Antibody substitutions against a Lactococcus cysteine hydrolase

Our target was a YiiX/YebB-like cysteine hydrolase of the N1pC/P60 family, from Lactococcus. Its sequence was: MIAITNRGISGSWHAGIVAPQYPKVTAESSPNTNGVRFQSNFEGRGKVGKYNVWQTGVKSTSVSQDWHAGHWAGRQAGKPYNFNFYRTNNRNSFYCSQLVWAAYMDVAKVNLNTSAYDIPGARAIHPSELLYNNKVQLIYRAK

The site consisted mostly of loops, rich in aromatic residues. The binder was an antibody Fv, which began as: VH: QVQLVQSGAEVKKPGSSVKVSCKASGGSLKNYIVSWVRQAPGQGLEWMGGIVFVGGITNYAQKFQGRVTITADESTSTAYMELSSLRSEDTAVYYCARKSFLEHYFLFWGQGTLVTVSS VL: DIQMTQSPSSLSASVGDRVTITCRASQSINELLNWYQQKPGKAPKLLIYAADLLQSGVPSRFSGSGSGTDFTLTISSLQPEDFATYYCQQAYKYPPTFGQGTKVEIK

Every structure and outcome here was computed, and none was measured. Residues are numbered sequentially along each chain, without an antibody numbering scheme.

At the outset, VH CDR3 lay against target Trp13, Tyr117 and His126. The other VH loops covered target Phe83, Phe85 and Tyr86, while VL met target Ala116, Tyr117 and Tyr132. Each variant was made from, and compared with, the best design so far, which we will call the parent sequence.

1. VL Glu31Phe + VL Ser56Glu was predicted to bind far worse. Glu31 had hydrogen-bonded to target Tyr132, whereas Ser56 had no consistent partner. The variant could not be placed reliably on the target, and this pair alone did not show which substitution was responsible.

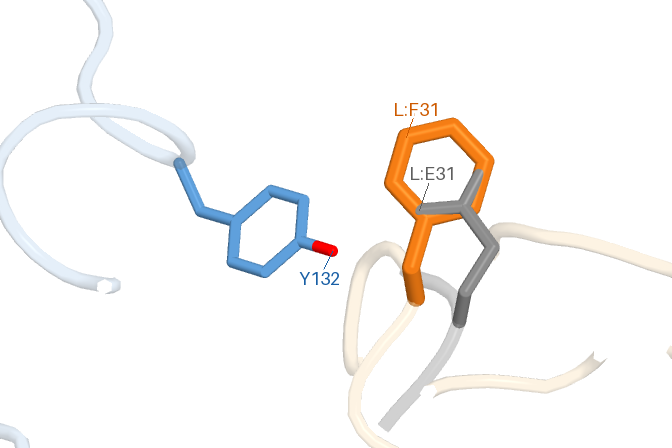
VL Glu31Phe beside target Tyr132, with the old side chain in gray, the new in orange and the target in blue. In every panel, a dashed line is a polar contact in that particular model; the description keeps to bonds found in a majority of the models.

2. VH Ile57Met + VH Leu102Tyr ranked far worse. Ile57 had rested on target Tyr86, and Leu102 had met target Cys96 and Pro127 while pairing its backbone with that of Trp13. Either substitution may have disturbed this fit, but no dependable structure emerged to show how.

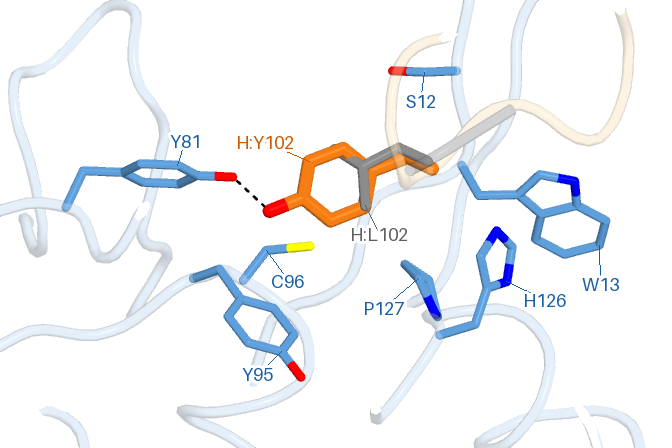
VH Leu102Tyr among target Trp13, Cys96, His126 and Pro127.

3. VH Lys30Ser + VL Lys93Ile left predicted binding about the same and was not kept. The short serine only grazed target Phe83, where lysine had packed, while isoleucine preserved the contact with target Ala116. VH Val52 also lost target Phe85. Neither lysine's charge appeared essential.

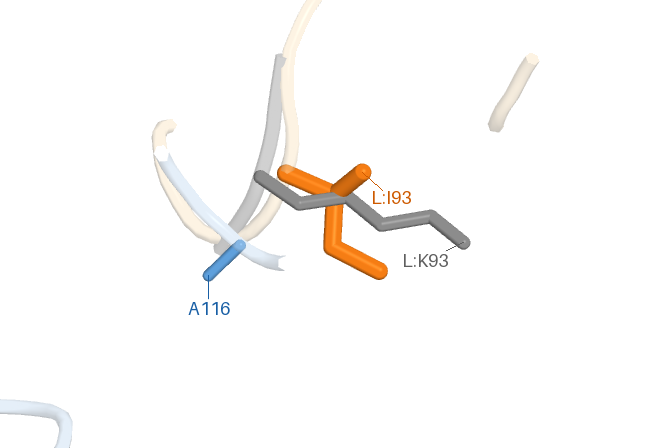
VL Lys93Ile next to target Ala116.

4. VH His104Val + VL Glu31Ile was predicted to destabilize the complex severely, and no trustworthy arrangement was found. His104 had packed against target Trp13, Tyr117 and His126, hydrogen-bonding to the last two, and Glu31 had bonded to target Tyr132. Hydrocarbon side chains cannot make those bonds, though the cost of each substitution remained unresolved.

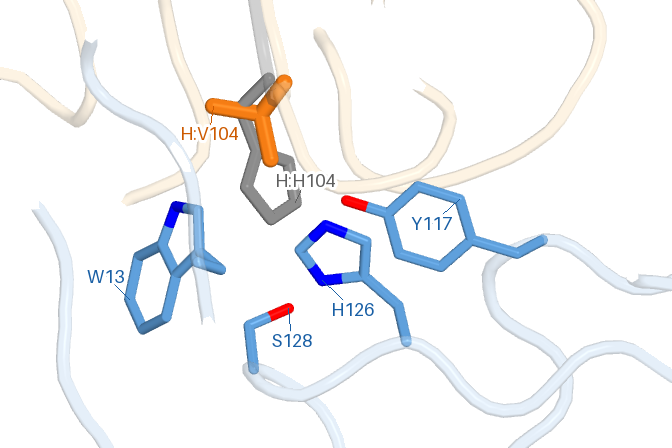
VH His104Val with target Trp13, Tyr117, His126 and Ser128.

5. VL Glu31Phe alone was a far poorer predicted binder, so it was sufficient to account for the first variant's result. Again the binding geometry was uncertain. Phenylalanine removed both a charge and a hydrogen-bond partner for target Tyr132, suggesting that a hydrophobic ring suited this position poorly.

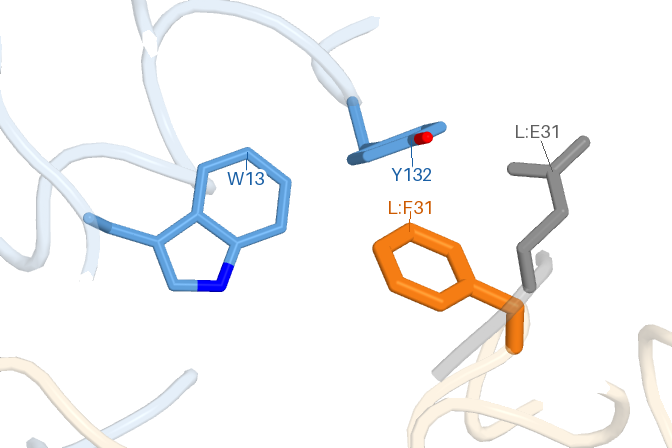
VL Glu31Phe near target Trp13 and Tyr132.

6. VH Leu102Thr + VH Tyr105His was predicted to improve binding, and both substitutions entered the parent sequence. Threonine gave up target Cys96, retained Trp13 and Pro127, and gained a hydrogen bond from its backbone to target His126. Histidine kept tyrosine's bond to the backbone of target Ser10 and still touched Gly11, though without bonding to it. The smaller residues may have let the loop settle better, but neither was tested alone.

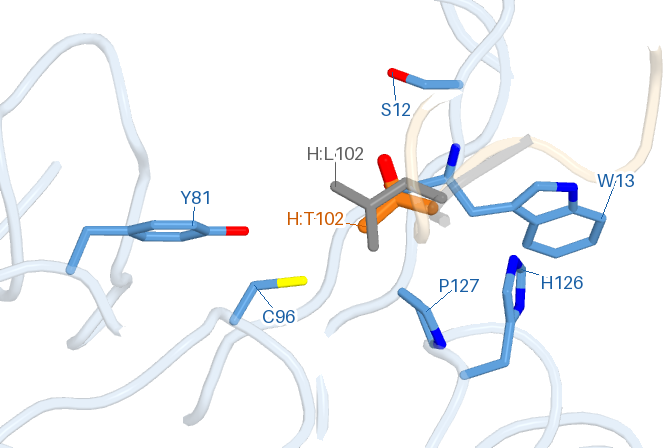
VH Leu102Thr among target Ser12, Trp13, Cys96, His126 and Pro127.

7. VL Asn30Ser + VL Leu53Phe ranked level with the parent sequence, which stayed in place. Serine met target Tyr132 as asparagine had. Leucine had only brushed target Asn6 and Asn52, whereas phenylalanine lay against Asn52 and Lys143. VL Tyr49 also gained a bond to the backbone of target Gly11, yet these additions brought no net advantage.

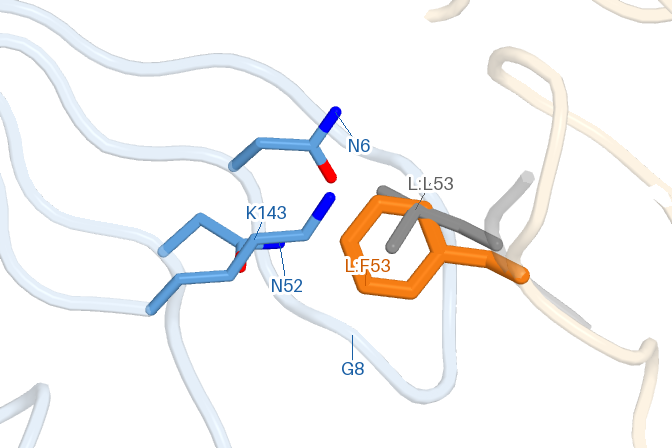
VL Leu53Phe with target Asn6, Gly8, Asn52 and Lys143.

8. VH Gly55Asn + VL Tyr49Gly was predicted to impair binding greatly. Asparagine turned a glancing contact with target Asn84 into a hydrogen bond, and VH Glu103 gained one to target Ser12. However, removing the framework tyrosine ended its contact with target Gly11, and VH Lys30, Val52 and Val54 lost packing on target Phe83 or Phe85. Those losses plausibly outweighed the new bonds.

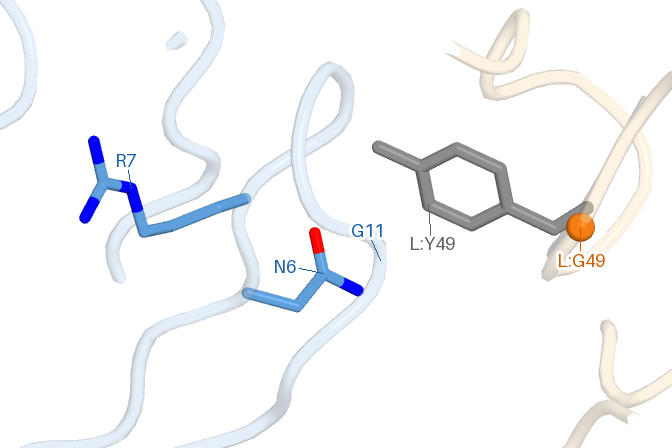
VL Tyr49Gly near target Asn6, Arg7 and Gly11.

9. VH Phe101Ile + VH Thr102Pro ranked far worse, with no convincing model of the complex. Phe101 had nestled among target Phe85, Tyr95, Ala124, Ile125 and His126, a space isoleucine would probably fill less well. Proline lacks a backbone amide hydrogen and restricts loop shape, so it may have disrupted the bonds that Thr102 made to target Trp13 and His126.

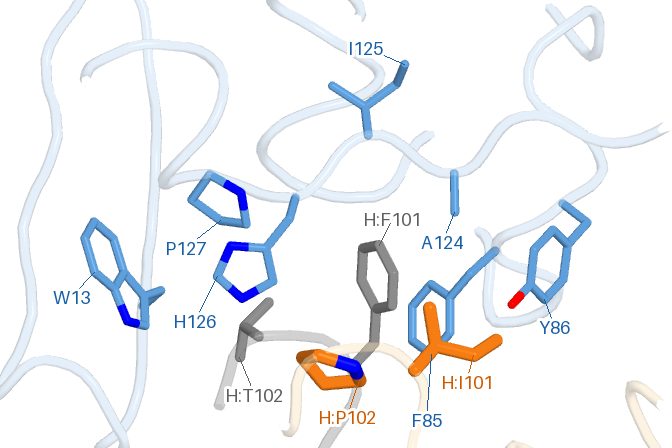
VH Phe101Ile + VH Thr102Pro with target Trp13, Phe85, Ile125 and His126.

10. VL Tyr94Lys was predicted to bind worse. Lysine retained the backbone bond to target Ala116 and the contact with Tyr117, and added a bond to Tyr86. VH Glu103 also bonded to target Ser12. But VL Ala91 lost its bond to target Tyr117, and VL Lys93 left target Ala116, so the tyrosine ring may have been holding its loop in position.

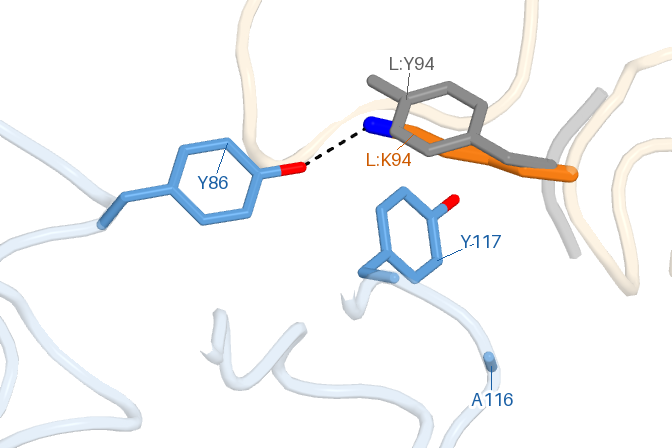
VL Tyr94Lys beside target Tyr86, Ala116 and Tyr117.

11. VH Thr102Phe + VL Glu31Arg ranked about the same and was not carried forward. Phenylalanine traded the bond to target His126 for packing on Phe85, Tyr95 and Cys96, while VH Val52 and Phe101 each lost some packing. Arginine leaned on target Tyr132 without glutamate's hydrogen bond. In this combination, then, a ring fitted at VH 102, and VL 31 tolerated a reversed charge.

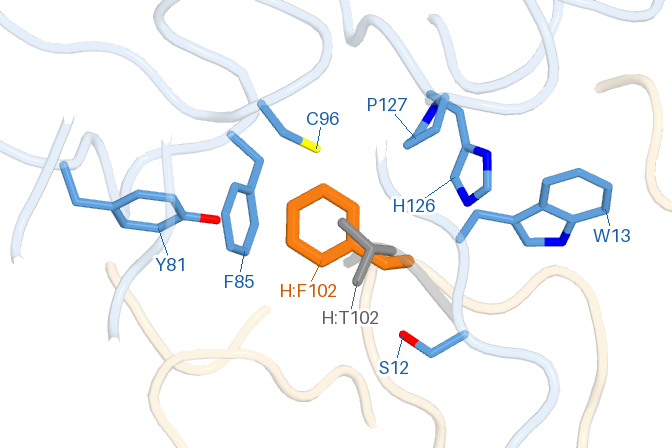
VH Thr102Phe among target Trp13, Phe85, Cys96 and Pro127.

12. VL Tyr92Met was a better predicted binder and became the parent sequence. Both the old and the new residue merely skimmed target Ala116 and Tyr117, so the contacts did not explain the gain.

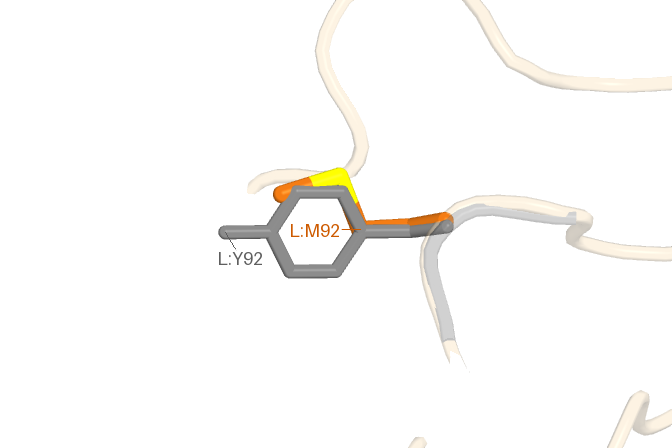
VL Tyr92Met, with no target residue near enough to be drawn.

13. VH Gly55Gln + VL Ala50Arg made little difference to predicted binding and was set aside. Unlike glycine, glutamine packed on target Asn84 and Tyr86 and bonded to the nearby backbone. Where alanine had no steady partner, arginine bonded to target Asn6 and reached Trp13 and Trp54. Repulsion from target Arg141, or VH Lys30 losing target Phe83, may have offset these gains.

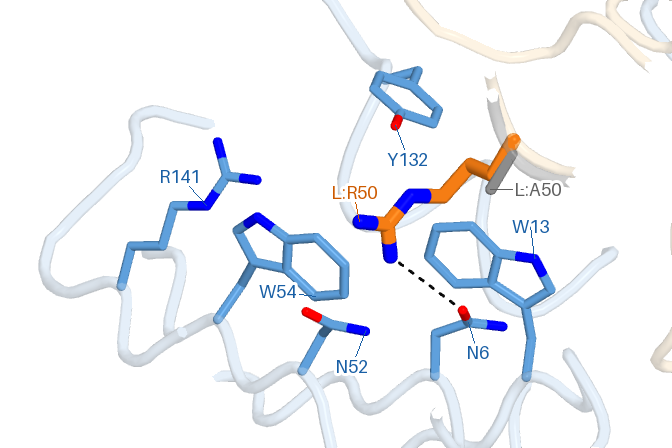
VL Ala50Arg with target Asn6, Trp13, Trp54 and Arg141.

14. VH Asn31Trp + VL Asn30Ser ranked worse. Tryptophan kept target Phe83 and added Pro31, while serine still met target Tyr132, so no lost contact explained the decline. Because the serine had been tolerated in variant 7, the bulky tryptophan seemed the likelier cause, although it was never isolated.

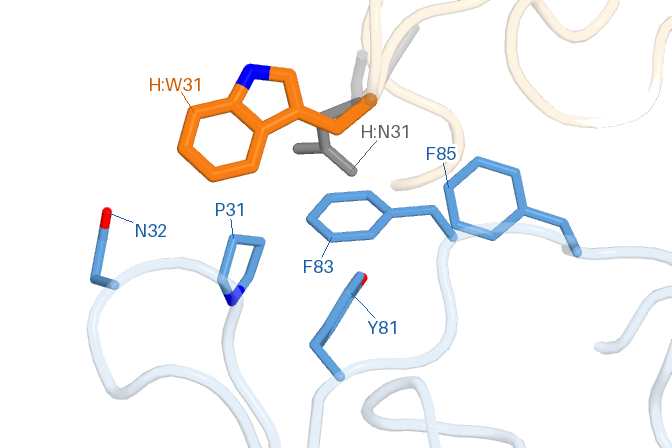
VH Asn31Trp near target Pro31, Tyr81 and Phe83.

15. VH Thr102Gln + VL Leu32Trp was predicted to destabilize the complex strongly. Glutamine kept threonine's backbone bonds but shifted its packing from target Pro127 to Trp13 and Cys96. Tryptophan extended leucine's contact with target Tyr132 to Trp13 and Ser128. Meanwhile VL Asn30 lost target Tyr132, VL Glu31 touched it without bonding, and VL Lys93 lost target Ala116. The large ring may have displaced its neighbors.

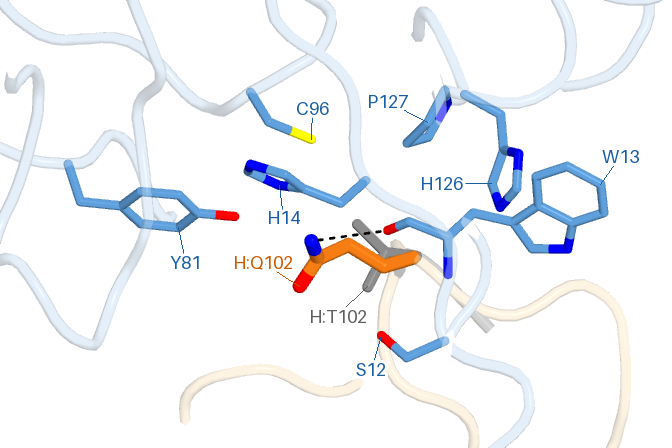
VH Thr102Gln among target Trp13, Cys96, His126 and Pro127.

16. VL Glu31Asp + VL Tyr49His was predicted to bind better, and both substitutions were kept. The shorter aspartate maintained the hydrogen bond to target Tyr132 and also packed against it. Histidine gave up tyrosine's bond to target Arg7 and contact with Gly11, only grazing target Tyr51, on which VL Leu53 now rested. A closer fit at either patch could have contributed.

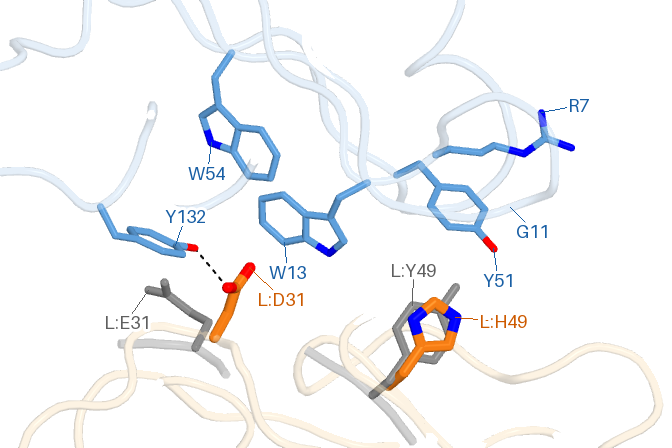
VL Glu31Asp + VL Tyr49His with target Arg7, Gly11, Tyr51 and Tyr132.

The best design overall carried VH Leu102Thr + Tyr105His and VL Glu31Asp + Tyr49His + Tyr92Met. It ranked far better than the starting antibody, and its interface was predicted with confidence. Its sequence was: VH: QVQLVQSGAEVKKPGSSVKVSCKASGGSLKNYIVSWVRQAPGQGLEWMGGIVFVGGITNYAQKFQGRVTITADESTSTAYMELSSLRSEDTAVYYCARKSFTEHHFLFWGQGTLVTVSS VL: DIQMTQSPSSLSASVGDRVTITCRASQSINDLLNWYQQKPGKAPKLLIHAADLLQSGVPSRFSGSGSGTDFTLTISSLQPEDFATYYCQQAMKYPPTFGQGTKVEIK

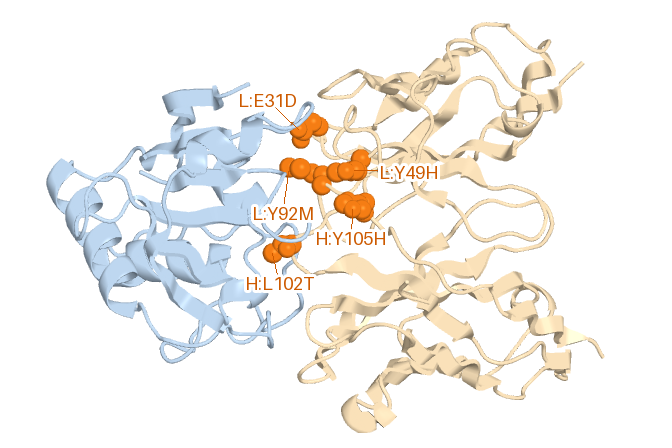
The whole final complex, with the target in pale blue, the binder in pale orange and the side chains that differ from the start as orange spheres.

So what did this target want from a binder? At the center, the predictions favored aromatic VH Phe101 among target Phe85, Tyr95 and His126, and VH His104, whose ring could both pack and hydrogen-bond, although each was replaced only in a pair. Between them, they favored threonine at VH 102, its backbone bonded to target Trp13 and His126, together with histidine at VH 105. The other VH loops supplied packing over target Phe83, Phe85 and Tyr86.

On VL, the predictions favored a charged residue at 31 facing target Tyr132, best of all aspartate combined with VL His49, along with leucine at 32, methionine at 92 and tyrosine at 94. They argued directly against phenylalanine at VL 31 and lysine at VL 94. Paired substitutions also cautioned against tyrosine, proline or glutamine at VH 102, glycine at VL 49, and tryptophan at VH 31 or VL 32. Extra contacts alone were a poor guide to predicted binding, especially when existing ones were lost in exchange.